# An antibody Fv against ubiquitin-related modifier 1 homolog

The starting design is an antibody Fv that sits across several strands and an adjoining loop of its target, ubiquitin-related modifier 1 homolog.

Starting design: VH: QVQLVQSGAEVKKPGASVKVSCKASGYDFLIFIINWMRQAPGQGLEWMGWILPSYGVATYADKFQGRVTFTLDTSISTAYMELSRLRSDDTAVYYCARSGKSRYGGFYWGQGTLVTVSS VL: DVVMTQSPLSLPVTLGQPASISCRSSQSLVDSGGKNDLHWYLQKPGQSPQLLIYLASNRASGVPDRFSGSGSGTDFTLKISRVEAEDVGVYYCMQNFLLRPTFGQGTKLEIK

Target: MKITIELSGGLEILFNKEAKHEVELADRTVISLKDLLVYIKDNLIKERPDLFIVDGTVRPGILVLVNDCDWELLGGLDHEVQDGDVVVFISTLHGG

Predicted starting complex, target first:
């Protein structure tokens, strides 16, 4: 499956200033947000994972949108991300 | 079915402010971002920003930062756009728009609100 | 924000003839997976914009096969193989990286 990850609000700094990531997951058709966060932590983030993931979820003040929908209203960590989905992470704690 | 119904046309003088409403129905208002866009007569579309109703968090296009404010009344499923310090080149049709079923599925548009700024 | 530039801005066409519209972005729109975040919309007179082409080359549902999109990186093209009367309107290219969409100036297609 293929997923697009987009990062903004300063989060891209933790990913070596790469704001857009195309992720290909062989042998899968879906992935939970929980498992996607583990994948991002293990494979994409370059520094300070504690500023992105805390206790198996996103750090407070990070918005998560799946195809422009608020993740918490889709089921949060249990939401199953589909092939072709765009998952956006936006830090809101520091506007500048 | 998804519907976005906007407030009526307005005439303003330079230096004033305008506030356009966008009432949503046919879906859970909290779930989707609401975009604001405008189109000046004979010109193209401009994105002004969006708001996420569940958190009340807004993002603004660079051009409008400092002049535009998005607000909500979630009790009536309504989003608002206020543009301040109006000038004649702010004359445009203003739209609210919700994303479709996917990131690339287009938009559900409001009917538009004509704002005329005349000196 | 990404600047999108279209040409021509006015496009008079004889019915049944082909039309071509060019779009250029101020930065590359291709990602590491080869997808181009470039989309085409048609706004018919008195209507809201309608999606025609997404990800540079994919026709949206219900869009006739006379519409095609091509290009990569910073240069993109929309083609109409045979213009029909219903194709009149303003065509926009648009990008939507990081949920910050920007549009080209629009190309007004008219029947001459």
């Amino acid at each position: 499956m293929k997923i697009t990850i987009e990062l903004s609000g300063g989060l891209e700094i933790l990913f070596n200033k790469e704001a857009k990531h195309e992720v290909e997951l062989a042998d899968r058709t879906v992935i939970s947000l929980k498992d996607l966060l583990v994948y991002i932590k293990d494979n994409l983030i370059k520094e300070r994972p504690d500023l992105f993931i805390v206790d198996g979820t996103v750090r407070p003040g990070i918005l998560v949108l799946v195809n422009d929908c608020d993740w918490e209203l889709l089921g949060g960590l249990d939401h199953e991300v589909q092939d072709g989905d765009v998952v956006v992470f936006i830090s809101t704690l520091h506007g500048g | 079915q998804v519907q976005l119904v906007q407030s009526g046309a307005e005439v303003k003088k330079p230096g004033a402010s305008v506030k356009v409403s966008c009432k949503a129905s046919g879906y859970d208002f909290l779930i989707f971002i609401i975009n604001w866009m405008r189109q000046a007569p004979g010109q193209g579309l401009e994105w002004m920003g969006w708001i996420l109703p569940s958190y009340g968090v807004a993002t603004y296009a660079d051009k409008f930062q400092g002049r535009v404010t998005f607000t909500l009344d979630t009790s009536i499923s309504t989003a608002y756009m206020e543009l301040s310090r109006l000038r004649s080149d702010d004359t445009a049709v203003y739209y609210c728009a919700r994303s479709g079923k996917s990131r690339y599925g287009g938009f559900y548009w409001g009917q538009g609100t004509l704002v005329t700024v005349s000196s | 924000d990404v600047v999108m530039t279209q040409s021509p801005l006015s496009l008079p066409v004889t019915l049944g003839q082909p039309a071509s519209i060019s779009c250029r972005s101020s930065q590359s729109l291709v990602d590491s997976g080869g997808k181009n975040d470039l989309h085409w919309y048609l706004q018919k007179p008195g209507q809201s914009p309608q999606l025609l082409i997404y990800l540079a080359s994919n026709r949206a549902s219900g869009v006739p096969d006379r519409f095609s999109g091509s290009g990569s990186g910073t240069d993109f093209t929309l083609k109409i193989s045979r213009v029909e009367a219903e194709d009149v309107g303003v065509y926009y290219c648009m990008q939507n990286f990081l949920l910050r969409p920007t549009f080209g100036q629009g190309t007004k297609l008219e029947i001459k």

Binder residues carry H: for heavy or L: for light, and target residues have no prefix. Numbering runs sequentially along each chain. All structures and outcomes here come from computation, not experiment.

The heavy chain covers the target's D68–C69–D70 loop and the hydrophobic residues L63, L65, L73, V86 and I90. The light chain lies over E6, A19, K20 and E22. Each round is compared with the parent sequence, meaning the best design so far.

## CDR-H2 and CDR-L3

Round 1. How does H:Y55→R affect the predicted favourability of binding?

Prediction: It goes up, and the swap is kept. The CDR-H2 tyrosine rests against L63 and D70 and hydrogen-bonds to E72. Arginine forms salt bridges with D70 and E72, while neighbouring H:S54 gains contact with L73. Its positive charge probably suits this acidic patch.

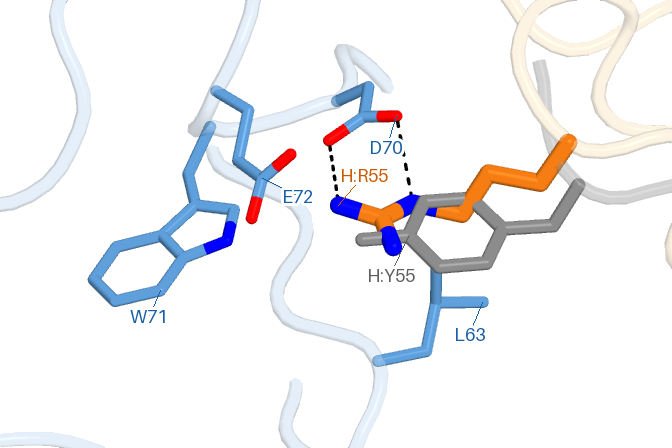
H:Y55→R beside L63, D70 and E72, with the old side chain gray, the new one orange and target residues blue. Each close-up shows one of several predicted models, with close polar atoms joined by dashes; the discussion ignores those that don't recur across predictions.

Round 2. Is H:S54→T + L:L98→Y expected to bind worse than the parent sequence?

Prediction: Yes, far worse. In the parent, H:S54 hydrogen-bonds to D70, and L:L98 in CDR-L3 lies against E6 and S8. Both swaps add bulk, but the variant cannot be placed reliably on the target, so contacts cannot explain the loss.

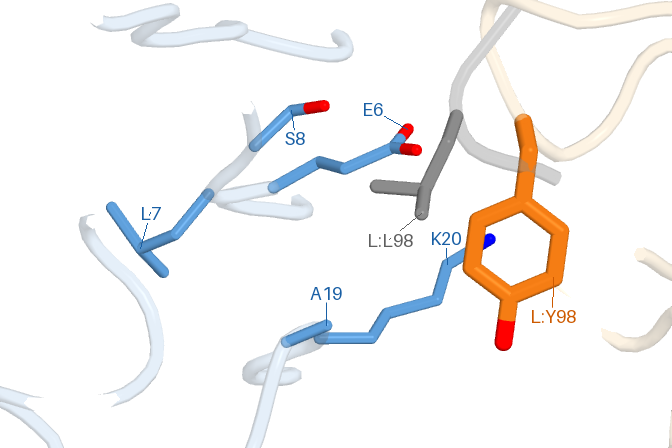
L:L98→Y with target residues E6, S8 and A19.

Round 3. Does H:L52→K + L:F97→K damage modelled binding?

Prediction: It does; binding suffers badly. H:L52 normally touches L65 and D70, and L:F97 meets E6, A19 and K20. No dependable binding arrangement emerges for the variant. Trading two hydrophobic side chains for charges may be costly even with acids nearby.

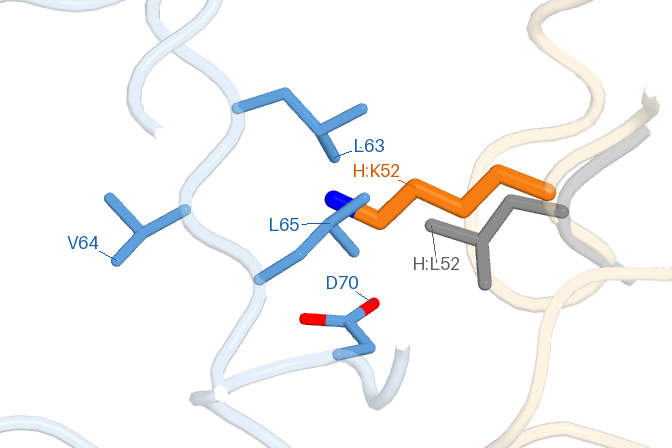
H:L52→K, laid onto the earlier design's pose, near L63, L65 and D70.

Round 4. Is L:N96→R predicted to bind better, worse or the same as the parent sequence?

Prediction: Better, and it is carried forward. This CDR-L3 asparagine has no lasting contact with the target, whereas arginine reaches D68 and forms a salt bridge. L:K35 also regains a hydrogen bond to T4 and a salt bridge with E22. Length and positive charge together probably account for the gain.

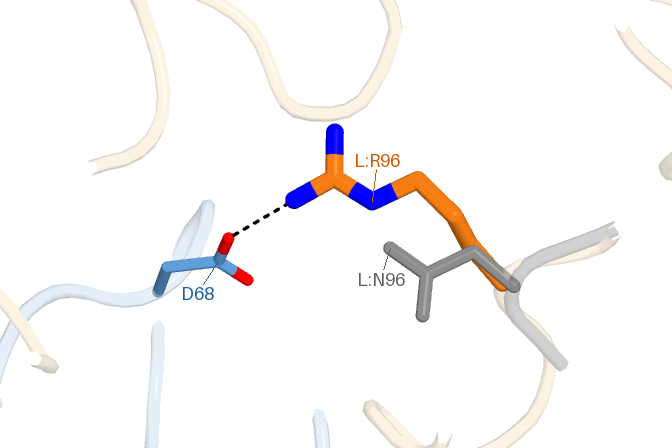
L:N96→R with target residue D68.

## CDR-L1, CDR-H3 and CDR-L3 along the strands

Round 5. What does L:G33→H do to the computed favourability of binding?

Prediction: It goes down. The CDR-L1 glycine only grazes E22, while histidine presses against it. That added contact does not explain the decline, though the loop may need glycine's flexibility.

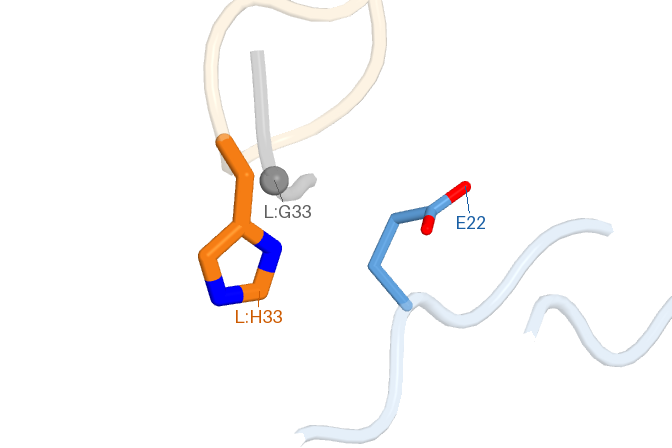
L:G33→H next to target residue E22.

Round 6. Is H:R103→G + L:L98→G a worse modelled binder than the parent sequence?

Prediction: Yes, much worse. In CDR-H3, H:R103 forms a salt bridge with E6 and leans on V86, but glycine merely brushes D68. L:G98 keeps the backbone hydrogen bond to E6 and loses leucine's packing against E6 and S8. Either loss could matter.

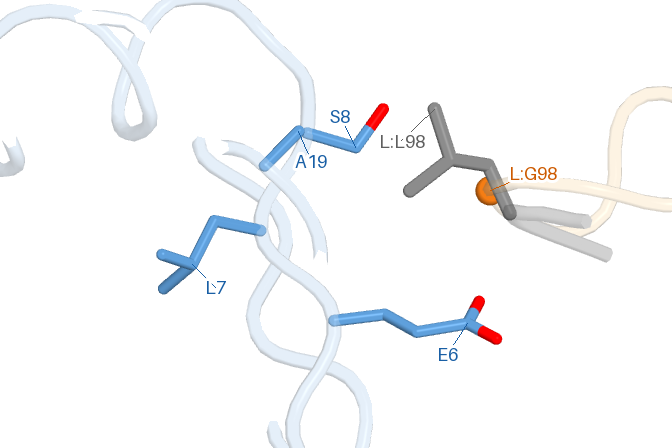
L:L98→G near E6, S8 and A19 of the target.

Round 7. Does L:L98→V + L:L99→F harm predicted binding?

Prediction: It does, severely. Valine holds none of leucine's contacts with E6 and S8. At the next position, phenylalanine meets S8 and I90 in place of L65 and V88. H:I33 gains L65, but L:F97 loses E6 and A19, suggesting that the pair unsettles the seating of CDR-L3.

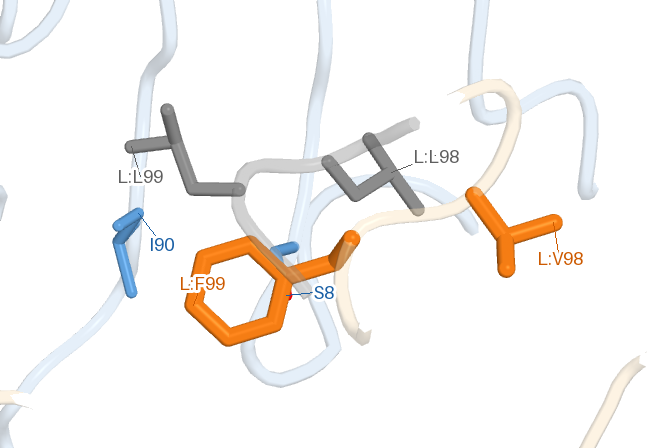
L:L98→V + L:L99→F near S8 and I90, with the old binder laid onto the new pose.

Round 8. Is L:L98→F better, worse or the same as the parent sequence for computed binding?

Prediction: Worse. Phenylalanine preserves the backbone hydrogen bond and packing at E6, but exchanges S8 for A19. Its neighbour L:F97 loses E6 and A19, so the larger ring may be competing for the same space.

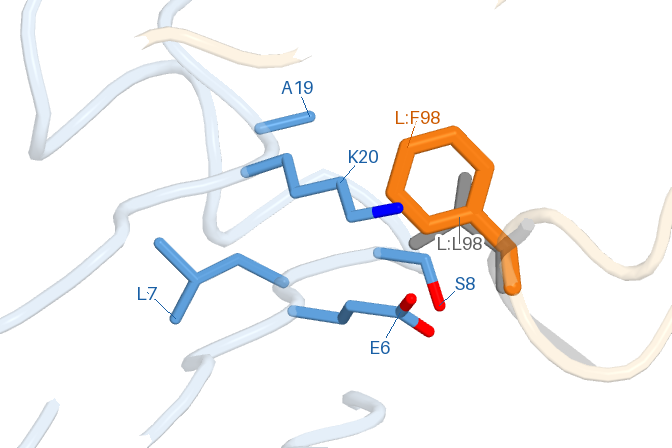
L:L98→F among target residues E6, S8, A19 and K20.

## Around D68, D70 and E6

Round 9. How is the predicted favourability of binding affected by H:S54→T + L:L29→I?

Prediction: It falls steeply. The parent's H:S54 hydrogen-bonds to D70 and touches L73, while L:L29 in CDR-L1 makes no consistent contact. The variant's position on the target is uncertain. Both pairs containing H:S54→T fare this way, which casts suspicion on threonine's extra methyl group without isolating it.

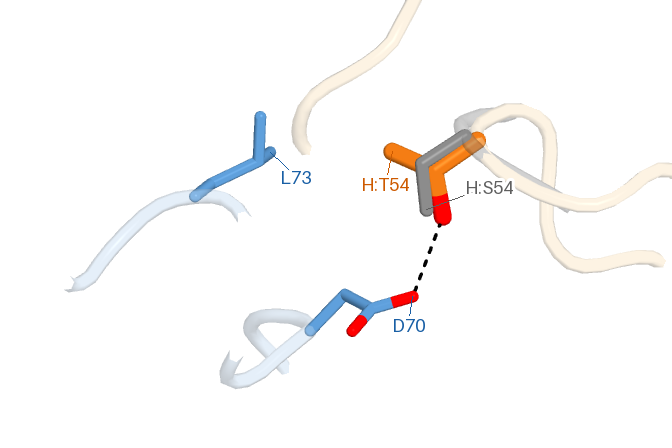
H:S54→T beside target residues D70 and L73.

Round 10. Is L:L98→G alone expected to bind worse than the parent sequence?

Prediction: Yes, worse. The backbone hydrogen bond to E6 survives, but packing against E6 and S8 disappears, so the leucine side chain appears useful in itself. The larger drop in round 6 suggests that removing H:R103 carries a further cost.

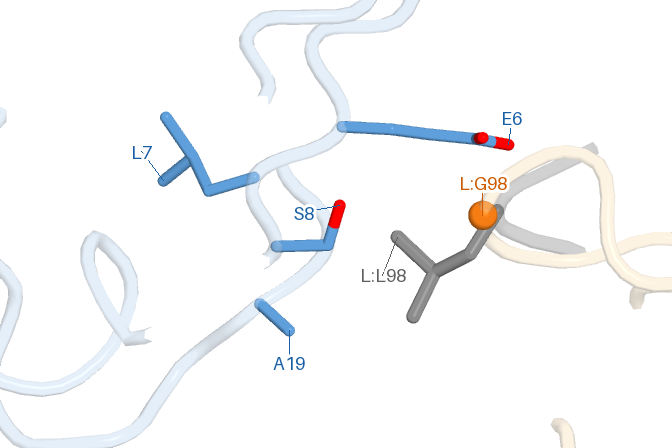
L:L98→G with target residues E6, L7 and S8.

Round 11. Does H:I33→L + L:L98→R damage computed binding?

Prediction: It does, by a wide margin. In CDR-H1, leucine retains isoleucine's contacts with D68 and adds L65. Arginine gives up packing on E6 but adds contact with A19, a hydrogen bond to the L7 backbone and a salt bridge with E12. Meanwhile, L:K35 loses its bonds to T4 and E22. The new contacts apparently fail to repay what is disturbed.

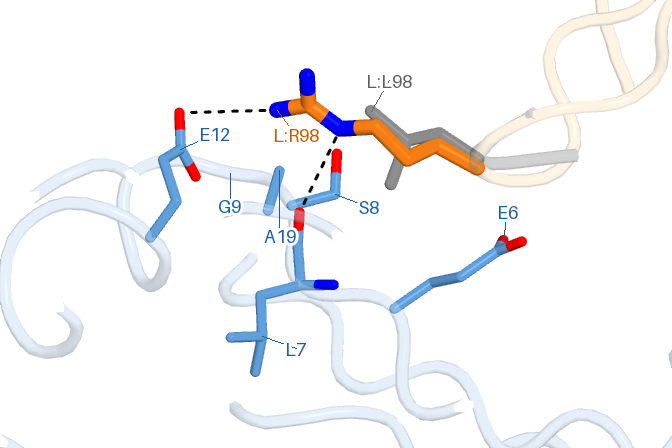
L:L98→R with target residues E6, L7, S8, E12 and A19.

Round 12. Is H:R55→L + L:F97→W predicted to bind better, worse or the same as the parent sequence?

Prediction: Better, and both swaps join the parent sequence. Leucine surrenders the salt bridges to D70 and E72 and only skims L63 and D70. Tryptophan rests on K20 without phenylalanine's contacts to E6 and A19. L:L98 gains A19 but loses S8 and its backbone hydrogen bond to E6. These changes, mostly losses, do not explain the improvement.

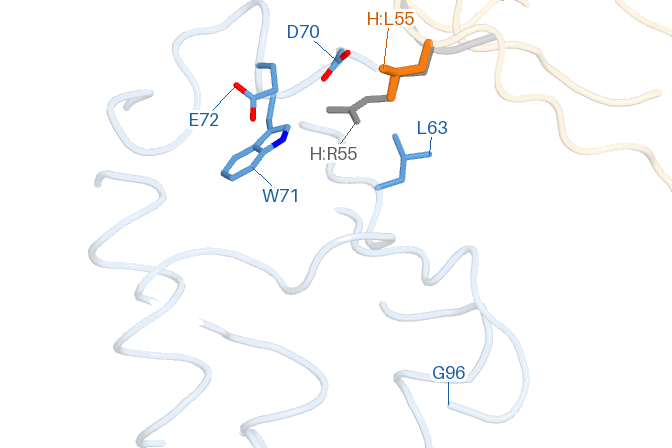
H:R55→L near target residues L63, D70 and E72.

## The light-chain loops and CDR-H3

Round 13. How does the reversal L:W97→F affect the modelled favourability of binding?

Prediction: It goes down. Phenylalanine recovers E6 and A19, and L:L98 returns to its earlier contacts. Even so, this single swap shows that tryptophan is preferred in this background, perhaps because its broader ring suits the long, positively charged side chain of K20.

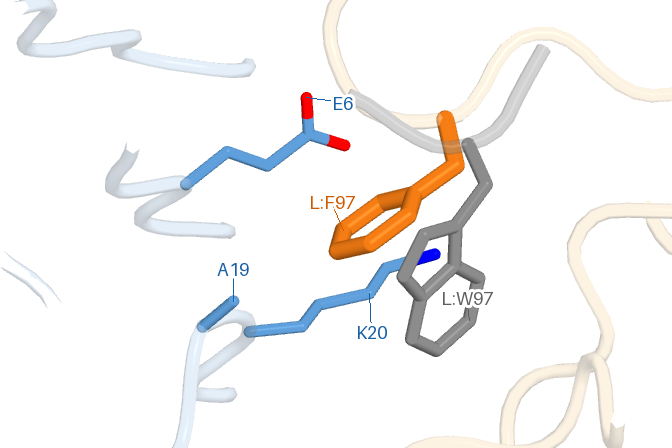
L:W97→F beside target residues E6, A19 and K20.

Round 14. Is L:R96→D a worse predicted binder than the parent sequence?

Prediction: Yes, worse. The salt bridge to D68 vanishes, aspartate finds no stable partner, and L:S32 loses its hydrogen bond to the E22 backbone. Together with round 4, this points to a preference for a long, positive side chain opposite D68.

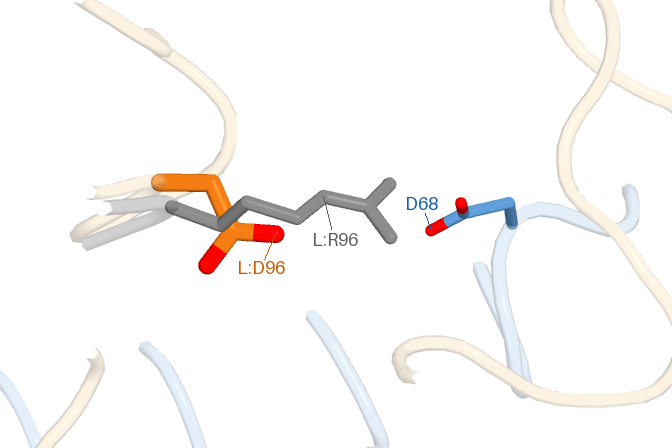
L:R96→D with target residue D68.

Round 15. Does H:Y104→Q + L:L98→V impair modelled binding?

Prediction: It does; binding suffers greatly. The CDR-H3 tyrosine lies against V86, a contact that glutamine lacks. Valine keeps E6 but loses A19. L:L99 gains a backbone hydrogen bond to E6 while leaving V88, and L:D37 no longer sits near the like charge of E6. Lost hydrophobic packing plausibly outweighs these benefits, though the two swaps cannot be separated.

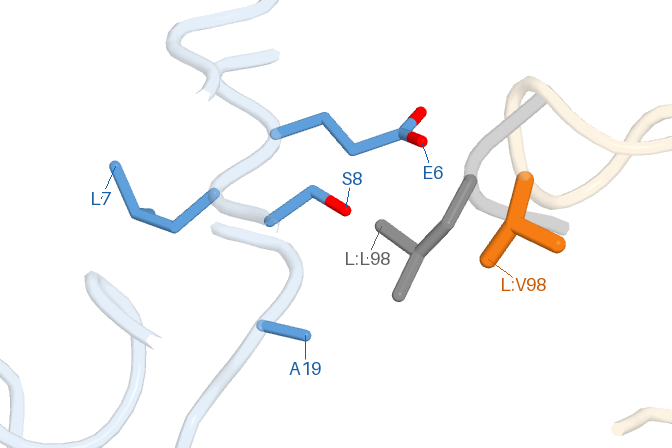
L:L98→V near target residues E6, S8 and A19.

Round 16. For computed binding, is L:S32→R better, worse or the same as the parent sequence?

Prediction: Far worse. The CDR-L1 serine hydrogen-bonds to the backbone of E22. Arginine instead lies along E18 and forms a salt bridge with it. A short bond to the backbone may locate this loop more firmly than a flexible charge pair can.

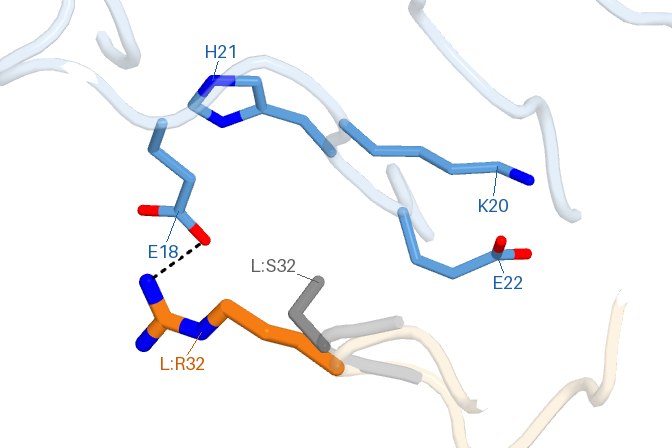
L:S32→R with target residues E18, K20 and E22.

## The heavy chain at D68

Round 17. What does H:S99→L do to the predicted favourability of binding?

Prediction: It drops sharply. This CDR-H3 serine hydrogen-bonds to D68. Leucine has no hydroxyl and would put a larger, nonpolar group beside the acid. That is a likely cause, but the variant yields no trustworthy pose to confirm it.

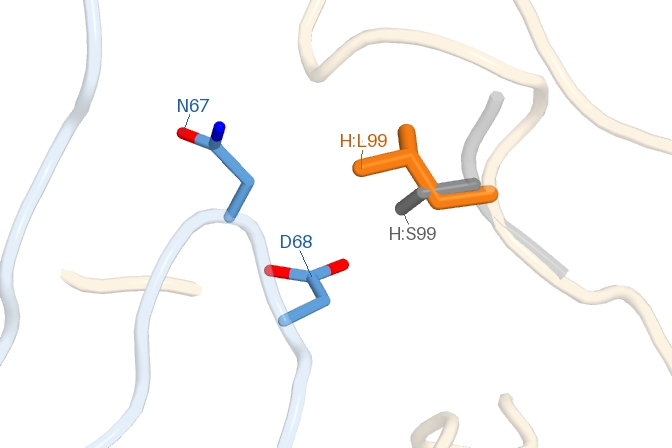
H:S99→L beside target residues N67 and D68.

Round 18. Is H:I33→L alone expected to bind worse than the parent sequence?

Prediction: Yes, worse. Leucine keeps both the packing and the backbone-to-backbone hydrogen bond with D68, and adds L65, so the contacts leave the decline unexplained. Isoleucine's branching close to the backbone may support CDR-H1 better.

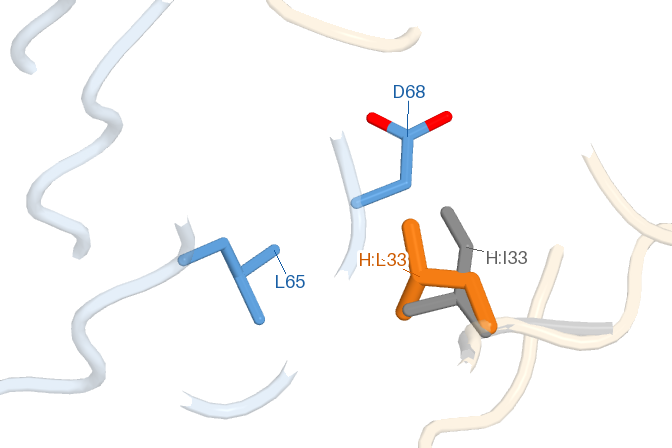
H:I33→L near target residues L65 and D68.

## The whole interface

The best design comes from round 12 and is predicted to bind far better than the start, from which it differs by H:Y55→L + L:N96→R + L:F97→W. Its interface is modelled with confidence.

Final design: VH: QVQLVQSGAEVKKPGASVKVSCKASGYDFLIFIINWMRQAPGQGLEWMGWILPSLGVATYADKFQGRVTFTLDTSISTAYMELSRLRSDDTAVYYCARSGKSRYGGFYWGQGTLVTVSS VL: DVVMTQSPLSLPVTLGQPASISCRSSQSLVDSGGKNDLHWYLQKPGQSPQLLIYLASNRASGVPDRFSGSGSGTDFTLKISRVEAEDVGVYYCMQRWLLRPTFGQGTKLEIK

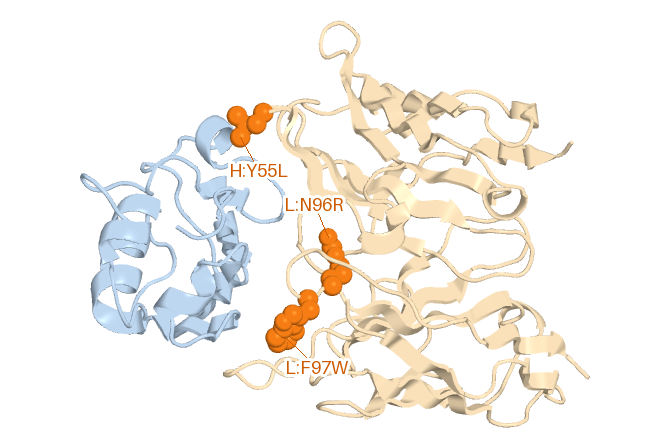
The final complex, with the target pale blue, the binder pale orange and side chains that differ from the start as orange spheres.

At the target's acidic loop, the predictions favour surrounding D68 with a long positive side chain at L:96, a small hydroxyl at H:99 and isoleucine at H:33. D70 is held by the backbone of H:I31 and by H:S54, with H:W50 and H:L52 covering the adjacent hydrophobic surface, although no single swap tests these four. Arginine beats tyrosine at H:55, yet its salt bridges are dispensable when L:W97 is present.

Along the strands, the predictions favour tryptophan at L:97 against K20, leucine at L:98 against E6 and A19, and small residues near E22: serine at L:32 and glycine at L:33. Paired swaps also suggest keeping the charge of H:R103 for E6 and the ring of H:Y104 for V86.

They disfavour added bulk at H:99, L:32 and L:33, an acid at L:96, and either shrinking or enlarging L:L98. An extra contact or salt bridge is not enough to recommend a swap, especially when it displaces an existing hydrogen bond or a neighbour's packing.